# Substitutions in a minibinder against a cyanobacterial YlxR domain

The target was the YlxR domain-containing protein from Cyanophyceae.

Target sequence: MKTNYRRCLSCRRIAPKSEFLRIIRVHPSKTIQLDQGMGRSAYVCPCASCLKTAQHKNRLGRALKVKIPDDIYDQLWERVKNVS

Starting minibinder: NRRLRNLIRLFTINISALERRIIMLQRMLAAGEGSATAIRASIAKVKAIVNFLKETRRTMQDALAKGEASKYSKAEIQDLKEMLGDEVPDAMD

Computed backbone of the complex, before any changes:
């Protein structure tokens, strides 16, 4: 598998990592943030169906082994909403 | 102590591989192979990851030296191992 490729947490599509929203649990603070940071990462397609699945099934929280703040979901939804 | 020592060794192996990657990229840059801008960006990215891994390893080494290895549970050690698996492939790209 190509090293620059990642898999969507929801639909499992494999694509270059630049095509995904990136959510990081920063090490060692375990703070959750978007786009930049070093730590554990999860990737989700920037579309409503994939984000809805990740949120409803708590796939982000399970993948990153922490509770995901509602604020993070609000930011993710803003990203998806801004894609016309 | 054994789990933590093994994790430190795993970090060391991967840091060494990334340092060799930096040397290879530096040679490509000097030889004029490919895009200089892209190669410089890759070098900067790999260096940042190496520094991050070295800092993380230093924290583990300090804990071992101070007899504080018990601060690292089995779950924490597994989590750091998985973090390593996230970061190293990104740097090798």
């Amino acid at each position: 598998m190509k090293t620059n490729y990642r898999r969507c947490l929801s639909c499992r599509r494999i694509a270059p990592k630049s095509e995904f929203l990136r959510i990081i649990r920063v090490h060692p603070s375990k703070t959750i943030q978007l786009d930049q940071g070093m730590g554990r990462s999860a990737y989700v397609c920037p579309c409503a169906s994939c984000l809805k699945t990740a949120q409803h099934k708590n796939r982000l929280g399970r993948a990153l082994k922490v509770k995901i703040p509602d604020d993070i979901y609000d930011q993710l939804w803003e990203r998806v909403k801004n894609v016309s | 102590n054994r789990r933590l020592r093994n994790l430190i060794r795993l970090f060391t192996i991967n840091i060494s591989a990334l340092e060799r990657r930096i040397i290879m990229l530096q040679r490509m840059l000097a030889a004029g192979e490919g895009s200089a801008t892209a190669i410089r960006a890759s070098i900067a990215k790999v260096k940042a990851i190496v520094n991050f891994l070295k800092e993380t390893r230093r924290t583990m080494q300090d804990a071992l030296a101070k007899g504080e290895a018990s601060k690292y549970s089995k779950a924490e050690i597994q989590d750091l191992k998985e973090m390593l698996g996230d970061e190293v492939p990104d740097a090798m790209d």

All structures and binding effects described here were computed, not measured, so however plausible they remain predictions.

## Step 1: F52V

Phe52, in the binder's second helix, rested against the target's His27 and Met38. Replacing it with valine was predicted to impair binding. The variant could not be placed reliably on the target. Valine is hydrophobic but short, and probably could not cover the surface that the ring had spanned. The starting design remained the baseline.

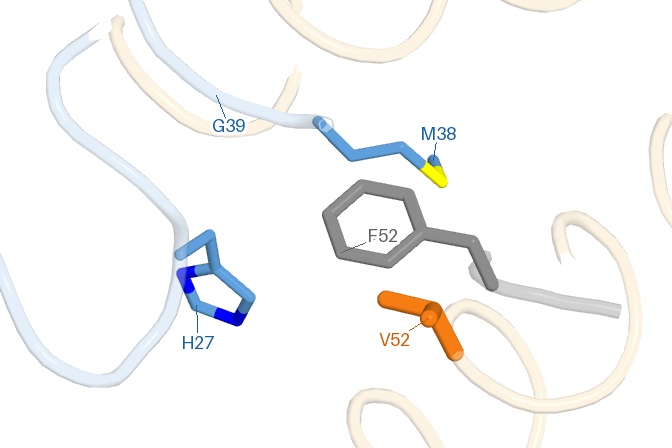
F52V beside target His27, Met38 and Gly39, with the old side chain in gray, the new one in orange and the target's residues in blue. Dashes in these pictures mark polar contacts in a single prediction; only those that persist from model to model count as bonds in the text.

## Step 2: F52L

The same phenylalanine was exchanged for leucine at its contact with target His27 and Met38. This variant was predicted to bind far more weakly and was dropped. Its position on the target was again uncertain. Leucine is larger than valine yet fared no better, which suggested that the site favored a broad, flat aromatic face.

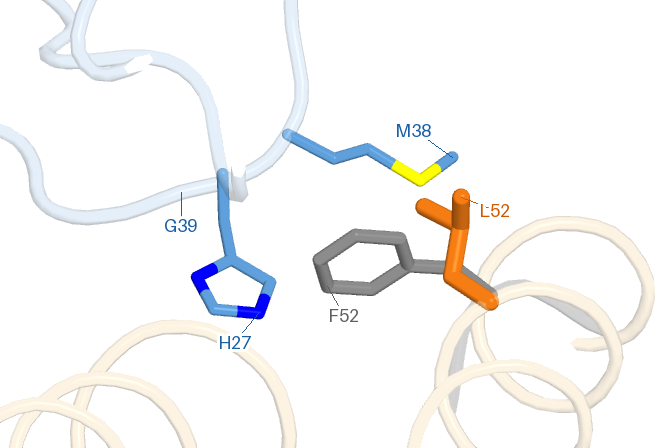
F52L laid onto the baseline's pose, near target His27, Met38 and Gly39.

## Step 3: E87K

Glu87, in the binder's third helix, touched target Met38 and hydrogen-bonded to the backbone of Gly39. Reversing its charge left predicted binding about the same, and the baseline stood. Lys87 still touched Met38 and bonded to the backbone of Gly37 instead. It sat near the like charge of target Arg22, while binder Asp90 gained a salt bridge to that arginine. These changes may have cancelled out.

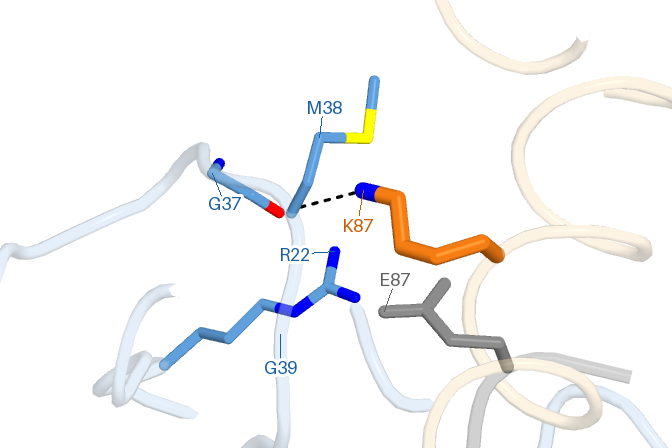
E87K with target Arg22, Gly37, Met38 and Gly39.

## Step 4: D90N

Asp90, further along the third helix, formed salt bridges with target Arg6 and Lys17. Its neutral counterpart, asparagine, was predicted to improve binding, and D90N entered the baseline. Asn90 held both partners through hydrogen bonds. An amide may be cheaper to strip of water than a carboxylate, but the contacts alone did not explain the gain.

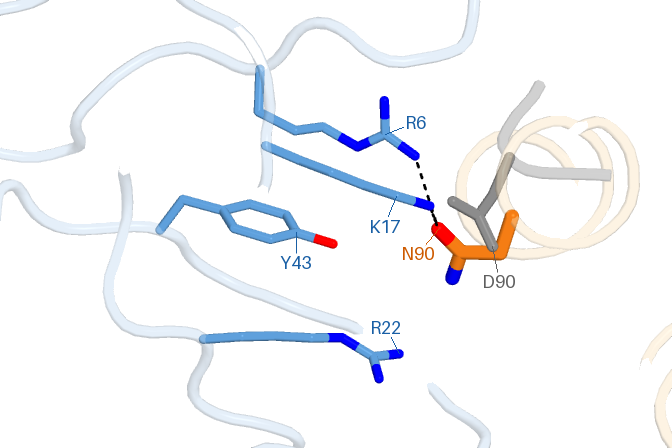
D90N with target Arg6, Lys17, Arg22 and Tyr43.

## Step 5: A17M/P89R

Binder Ala17, in the first helix, had no steady contact with the target, while Pro89, in the third, leaned on target Thr3. With both replaced, the design was predicted to bind more tightly and became the baseline.

Met17 made no steady contact either. Arg89 lay along target Arg6, despite their like charges, and hydrogen-bonded to the backbone of Tyr5. Elsewhere, binder Asp86 lost a backbone bond to target Ser41, and Glu87 lost a salt bridge to Arg22. Arginine's reach, or the removal of a proline from a helix, could have helped, but neither substitution was tested alone.

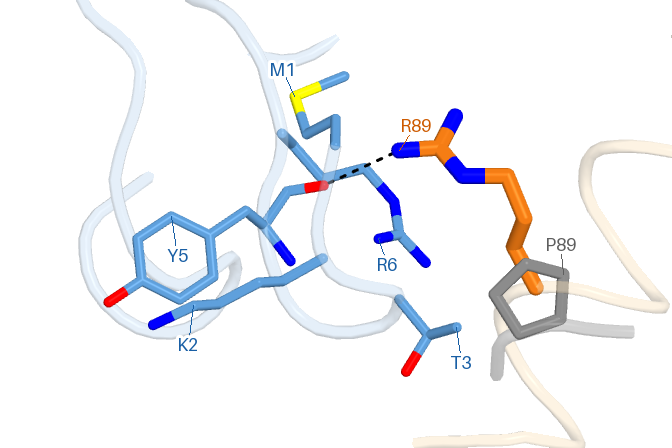
P89R with target Met1, Lys2, Thr3, Tyr5 and Arg6.

## Step 6: N90D

Binder Asn90, hydrogen-bonded to target Arg6 and Lys17, was returned to aspartate. Predicted binding hardly changed, so asparagine stayed. Asp90 formed salt bridges with Arg6, Lys17 and Arg22. The earlier advantage of the amide therefore seemed to depend on its surroundings, perhaps including the newly adjacent Arg89.

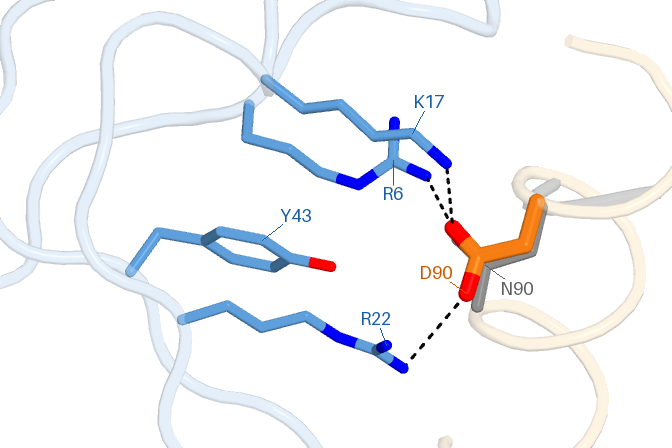
N90D with target Arg6, Lys17, Arg22 and Tyr43.

## Step 7: R89Y/D93N

Binder Arg89 contacted target Arg6 and the Tyr5 backbone. Asp93, the binder's last residue, touched target Thr3, Asn4 and Lys17, with a hydrogen bond to the Asn4 backbone and a salt bridge to Lys17. The paired substitution was predicted to impair binding severely and was not kept.

Tyr89 preserved the contacts with Tyr5 and Arg6, but Asn93 engaged only Thr3. Losing the salt bridge was a plausible cause, although this step could not separate the two substitutions.

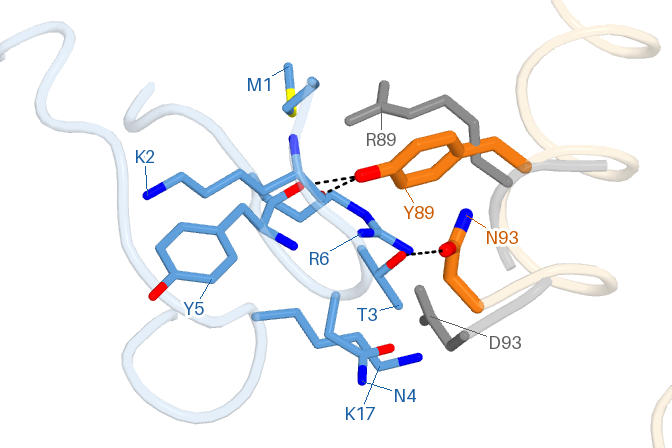
R89Y/D93N with target Met1 through Arg6 and Lys17.

## Step 8: D79W/D86W

In the binder's third helix, Asp79 formed salt bridges with target Arg25, Arg40 and Lys65, and Asp86 also paired with Arg40. Tryptophan at both positions gave much weaker predicted binding, leaving the baseline as it was. No dependable binding arrangement emerged. Bulky neutral rings probably suited this basic patch poorly, though the blame could not be divided between them.

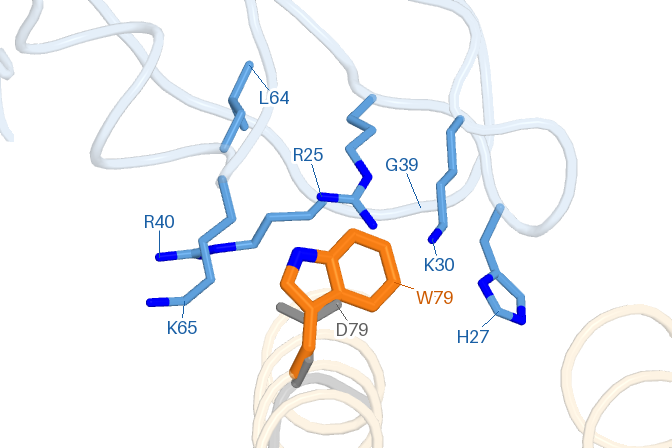
D79W with target Arg25, His27, Lys30, Arg40 and Lys65.

## Step 9: E87Q

Binder Glu87 still lay against target Met38 and bonded to the Gly39 backbone. Glutamine here was predicted to improve binding and was carried forward.

Gln87 kept the Gly39 bond but lost the Met38 contact. Binder Ile49 now touched Met38, while Asp86 settled against target Arg40 and regained its bond to the Ser41 backbone. Since glutamate and lysine had performed alike, charge seemed to offer little here. A neutral amide may have satisfied the backbone while letting neighboring residues fit more closely.

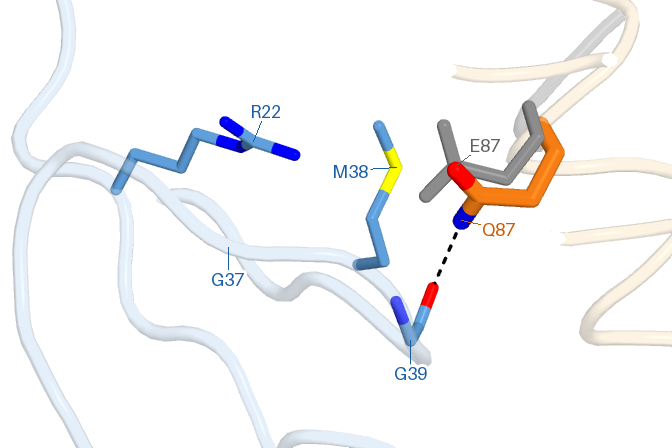
E87Q with target Arg22, Gly37, Met38 and Gly39.

## Step 10: D86N

Binder Asp86 lay against target Arg40, formed a salt bridge with it and bonded to the Ser41 backbone. The asparagine variant was predicted to bind far more weakly and was set aside.

Asn86 had no steady target contact. Binder Glu82 and Met83 also stopped resting against Arg40, and the backbone of Met92 lost its bond to target Thr3. Because the side chain barely changed in size, the negative charge was probably what anchored this stretch of helix.

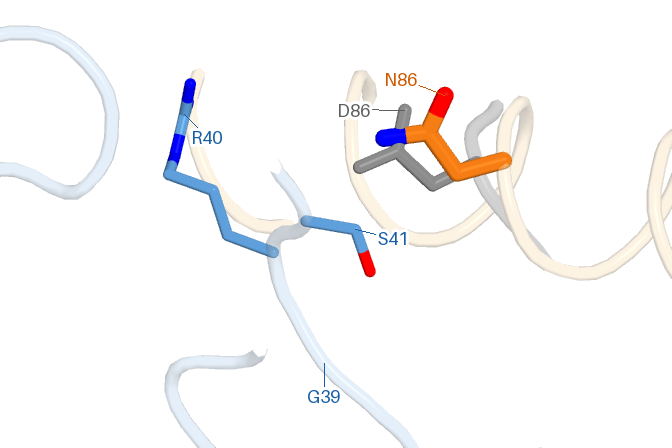
D86N with target Gly39, Arg40 and Ser41.

## Step 11: R89Y

Binder Arg89, lying along target Arg6 and bonded to the Tyr5 backbone, was now changed to tyrosine alone. The substitution was predicted to impair binding, and arginine was retained.

Tyr89 touched Met1, Thr3 and Arg6 and bonded to the backbones of Lys2 and Tyr5, but binder Asp86 lost its bond to Ser41. The ring may have gained its wider contacts at the expense of that anchor. The loss was milder than with R89Y/D93N, hinting that D93N had also been costly, although the baselines differed.

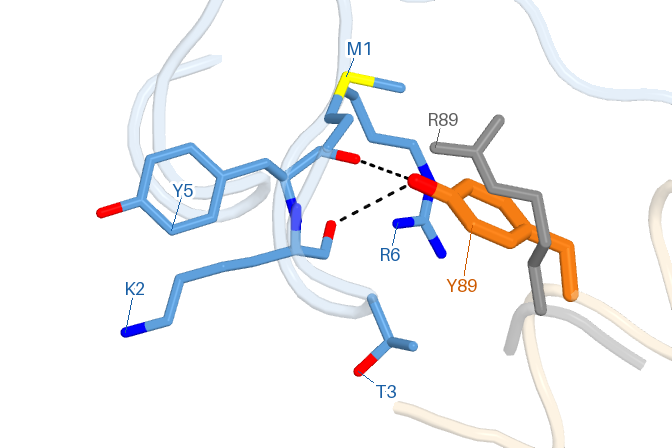
R89Y with target Met1, Lys2, Thr3, Tyr5 and Arg6.

## Step 12: D93I

The binder's terminal Asp93 formed a salt bridge with target Lys17. Isoleucine in its place caused a large drop in predicted binding and was not adopted.

Ile93 touched Thr3, Asn4 and Lys17, and binder Asn90 gained a hydrogen bond to Lys17. However, Asp86 loosened from Arg40 and Ser41, and Met92 lost its backbone bond to Thr3. Nonpolar contact apparently could not replace a charge pair that helped hold the binder's end in place.

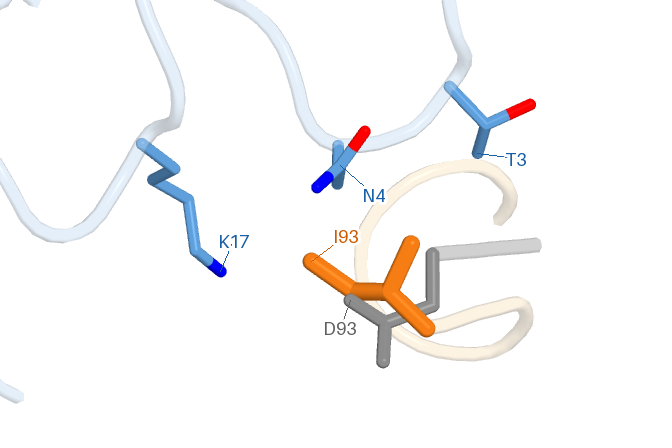
D93I with target Thr3, Asn4 and Lys17.

## Step 13: L80M

Leu80, in the binder's third helix, only grazed target His27. Methionine made no appreciable difference to predicted binding, so leucine stayed. Met80 made fuller contact with His27, but this spot was probably too peripheral for that to matter.

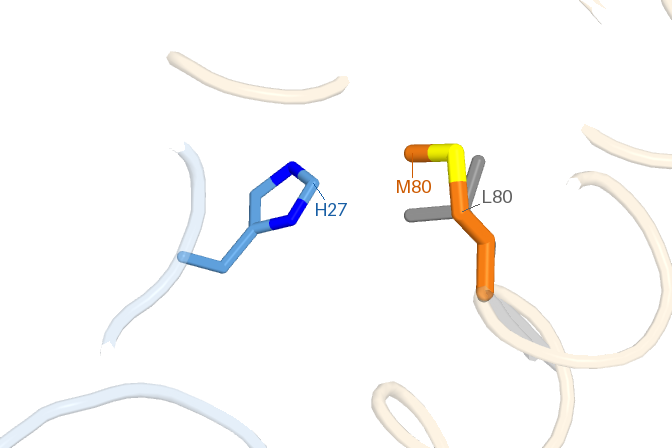
L80M beside target His27.

## Step 14: F52D/D93T

Binder Phe52 covered target His27 and Met38, and Asp93 paired with Lys17. Changing them to aspartate and threonine was predicted to impair binding greatly, and the baseline held. The variant found no well-defined position on the target. It put a charge against a largely nonpolar patch and removed one beside a lysine, and either could have been responsible.

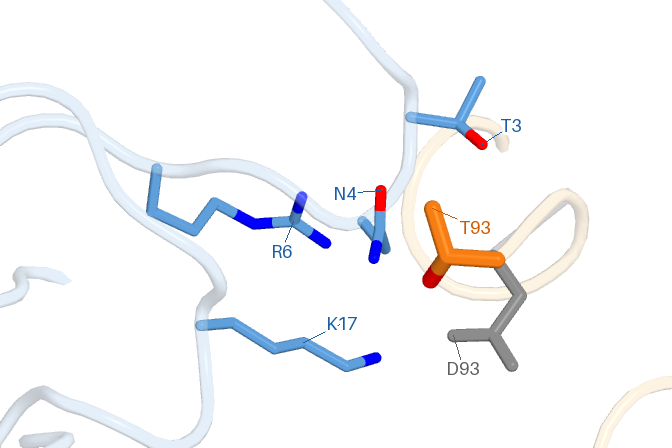
D93T laid onto the baseline's pose, near target Thr3, Asn4, Arg6 and Lys17.

## Step 15: F52L/D93Y

The same binder residues, Phe52 at target His27 and Met38 and Asp93 at Lys17, became leucine and tyrosine. Much weaker binding was predicted, and neither substitution was kept. The modelled placement was unreliable. F52L alone had already been very damaging in the starting design, so this step said little about tyrosine at position 93.

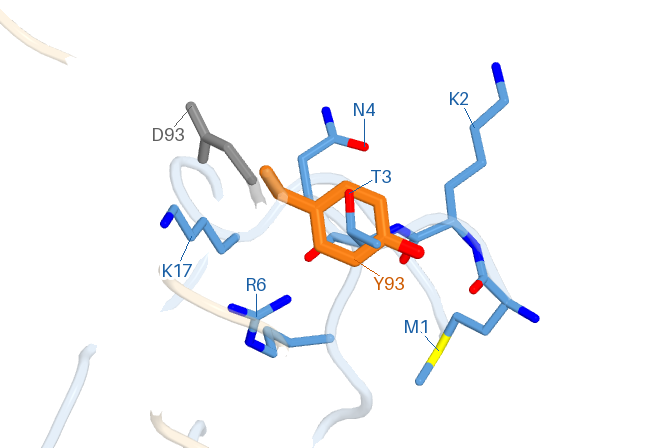
D93Y laid onto the baseline's pose, near target Met1 through Asn4, Arg6 and Lys17.

## Step 16: I49L/Q87Y

Ile49, in the binder's second helix, touched target Met38, and Gln87 bonded to the neighboring Gly39 backbone. Together, the substitutions were predicted to impair binding sharply and were discarded. No trustworthy complex was obtained. Tyrosine may have crowded the loop, or leucine may have fitted Met38 less well, but their effects were not separated.

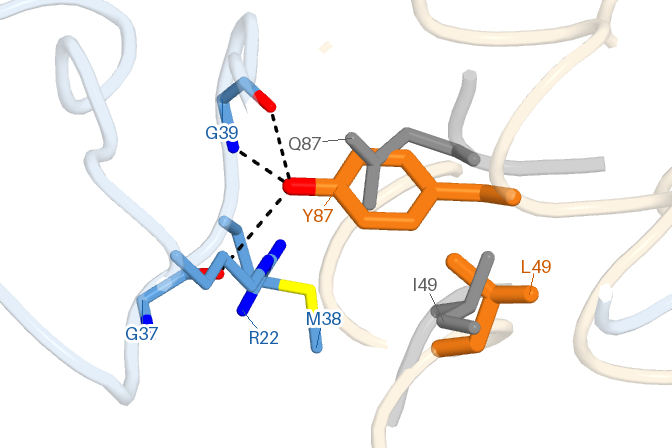
I49L/Q87Y with target Arg22, Gly37, Met38 and Gly39.

## The resulting design

The best design carried A17M/E87Q/P89R/D90N. It was predicted to bind far more tightly than the starting design, with a confidently modelled interface.

Final sequence: NRRLRNLIRLFTINISMLERRIIMLQRMLAAGEGSATAIRASIAKVKAIVNFLKETRRTMQDALAKGEASKYSKAEIQDLKEMLGDQVRNAMD

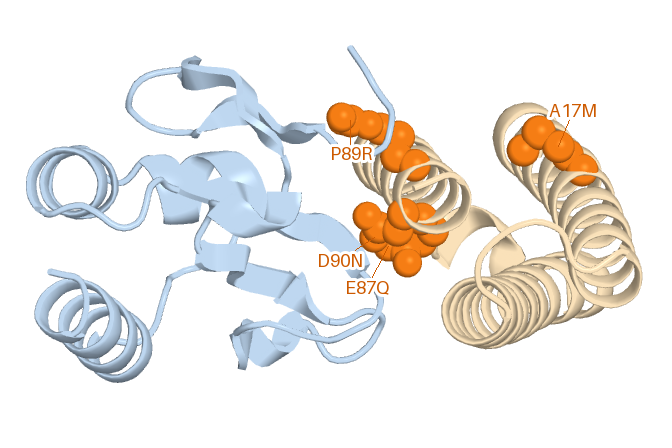
The whole final complex, with the target in pale blue, the binder in pale orange and the side chains that differ from the start as orange spheres.

## What the predictions favored

The predictions favored acidic residues facing the target's basic side chains, most clearly binder Asp86 at Arg40 and Asp93 at Lys17. Binder Glu82 also paired with Arg40, and Asp79 with Arg25 and Lys65, though neither was tested alone. At target His27 and Met38, the preferred side chain was the aromatic Phe52, with Ile49 and Met83 making nonpolar contacts nearby.

Negative charge did not help everywhere. Neutral Gln87 was favored at the target's Gly39 backbone, and Asn90 matched or bettered aspartate near Arg6. Arginine was preferred to tyrosine at position 89, beside target Tyr5 and Arg6, while position 80 accepted leucine or methionine.

The predictions argued against replacing Phe52 with smaller aliphatic residues, neutralizing Asp86 or Asp93, and trading the acids for bulky rings. Added contacts were a poor bargain when they came with a looser hold on target Arg40 and Ser41.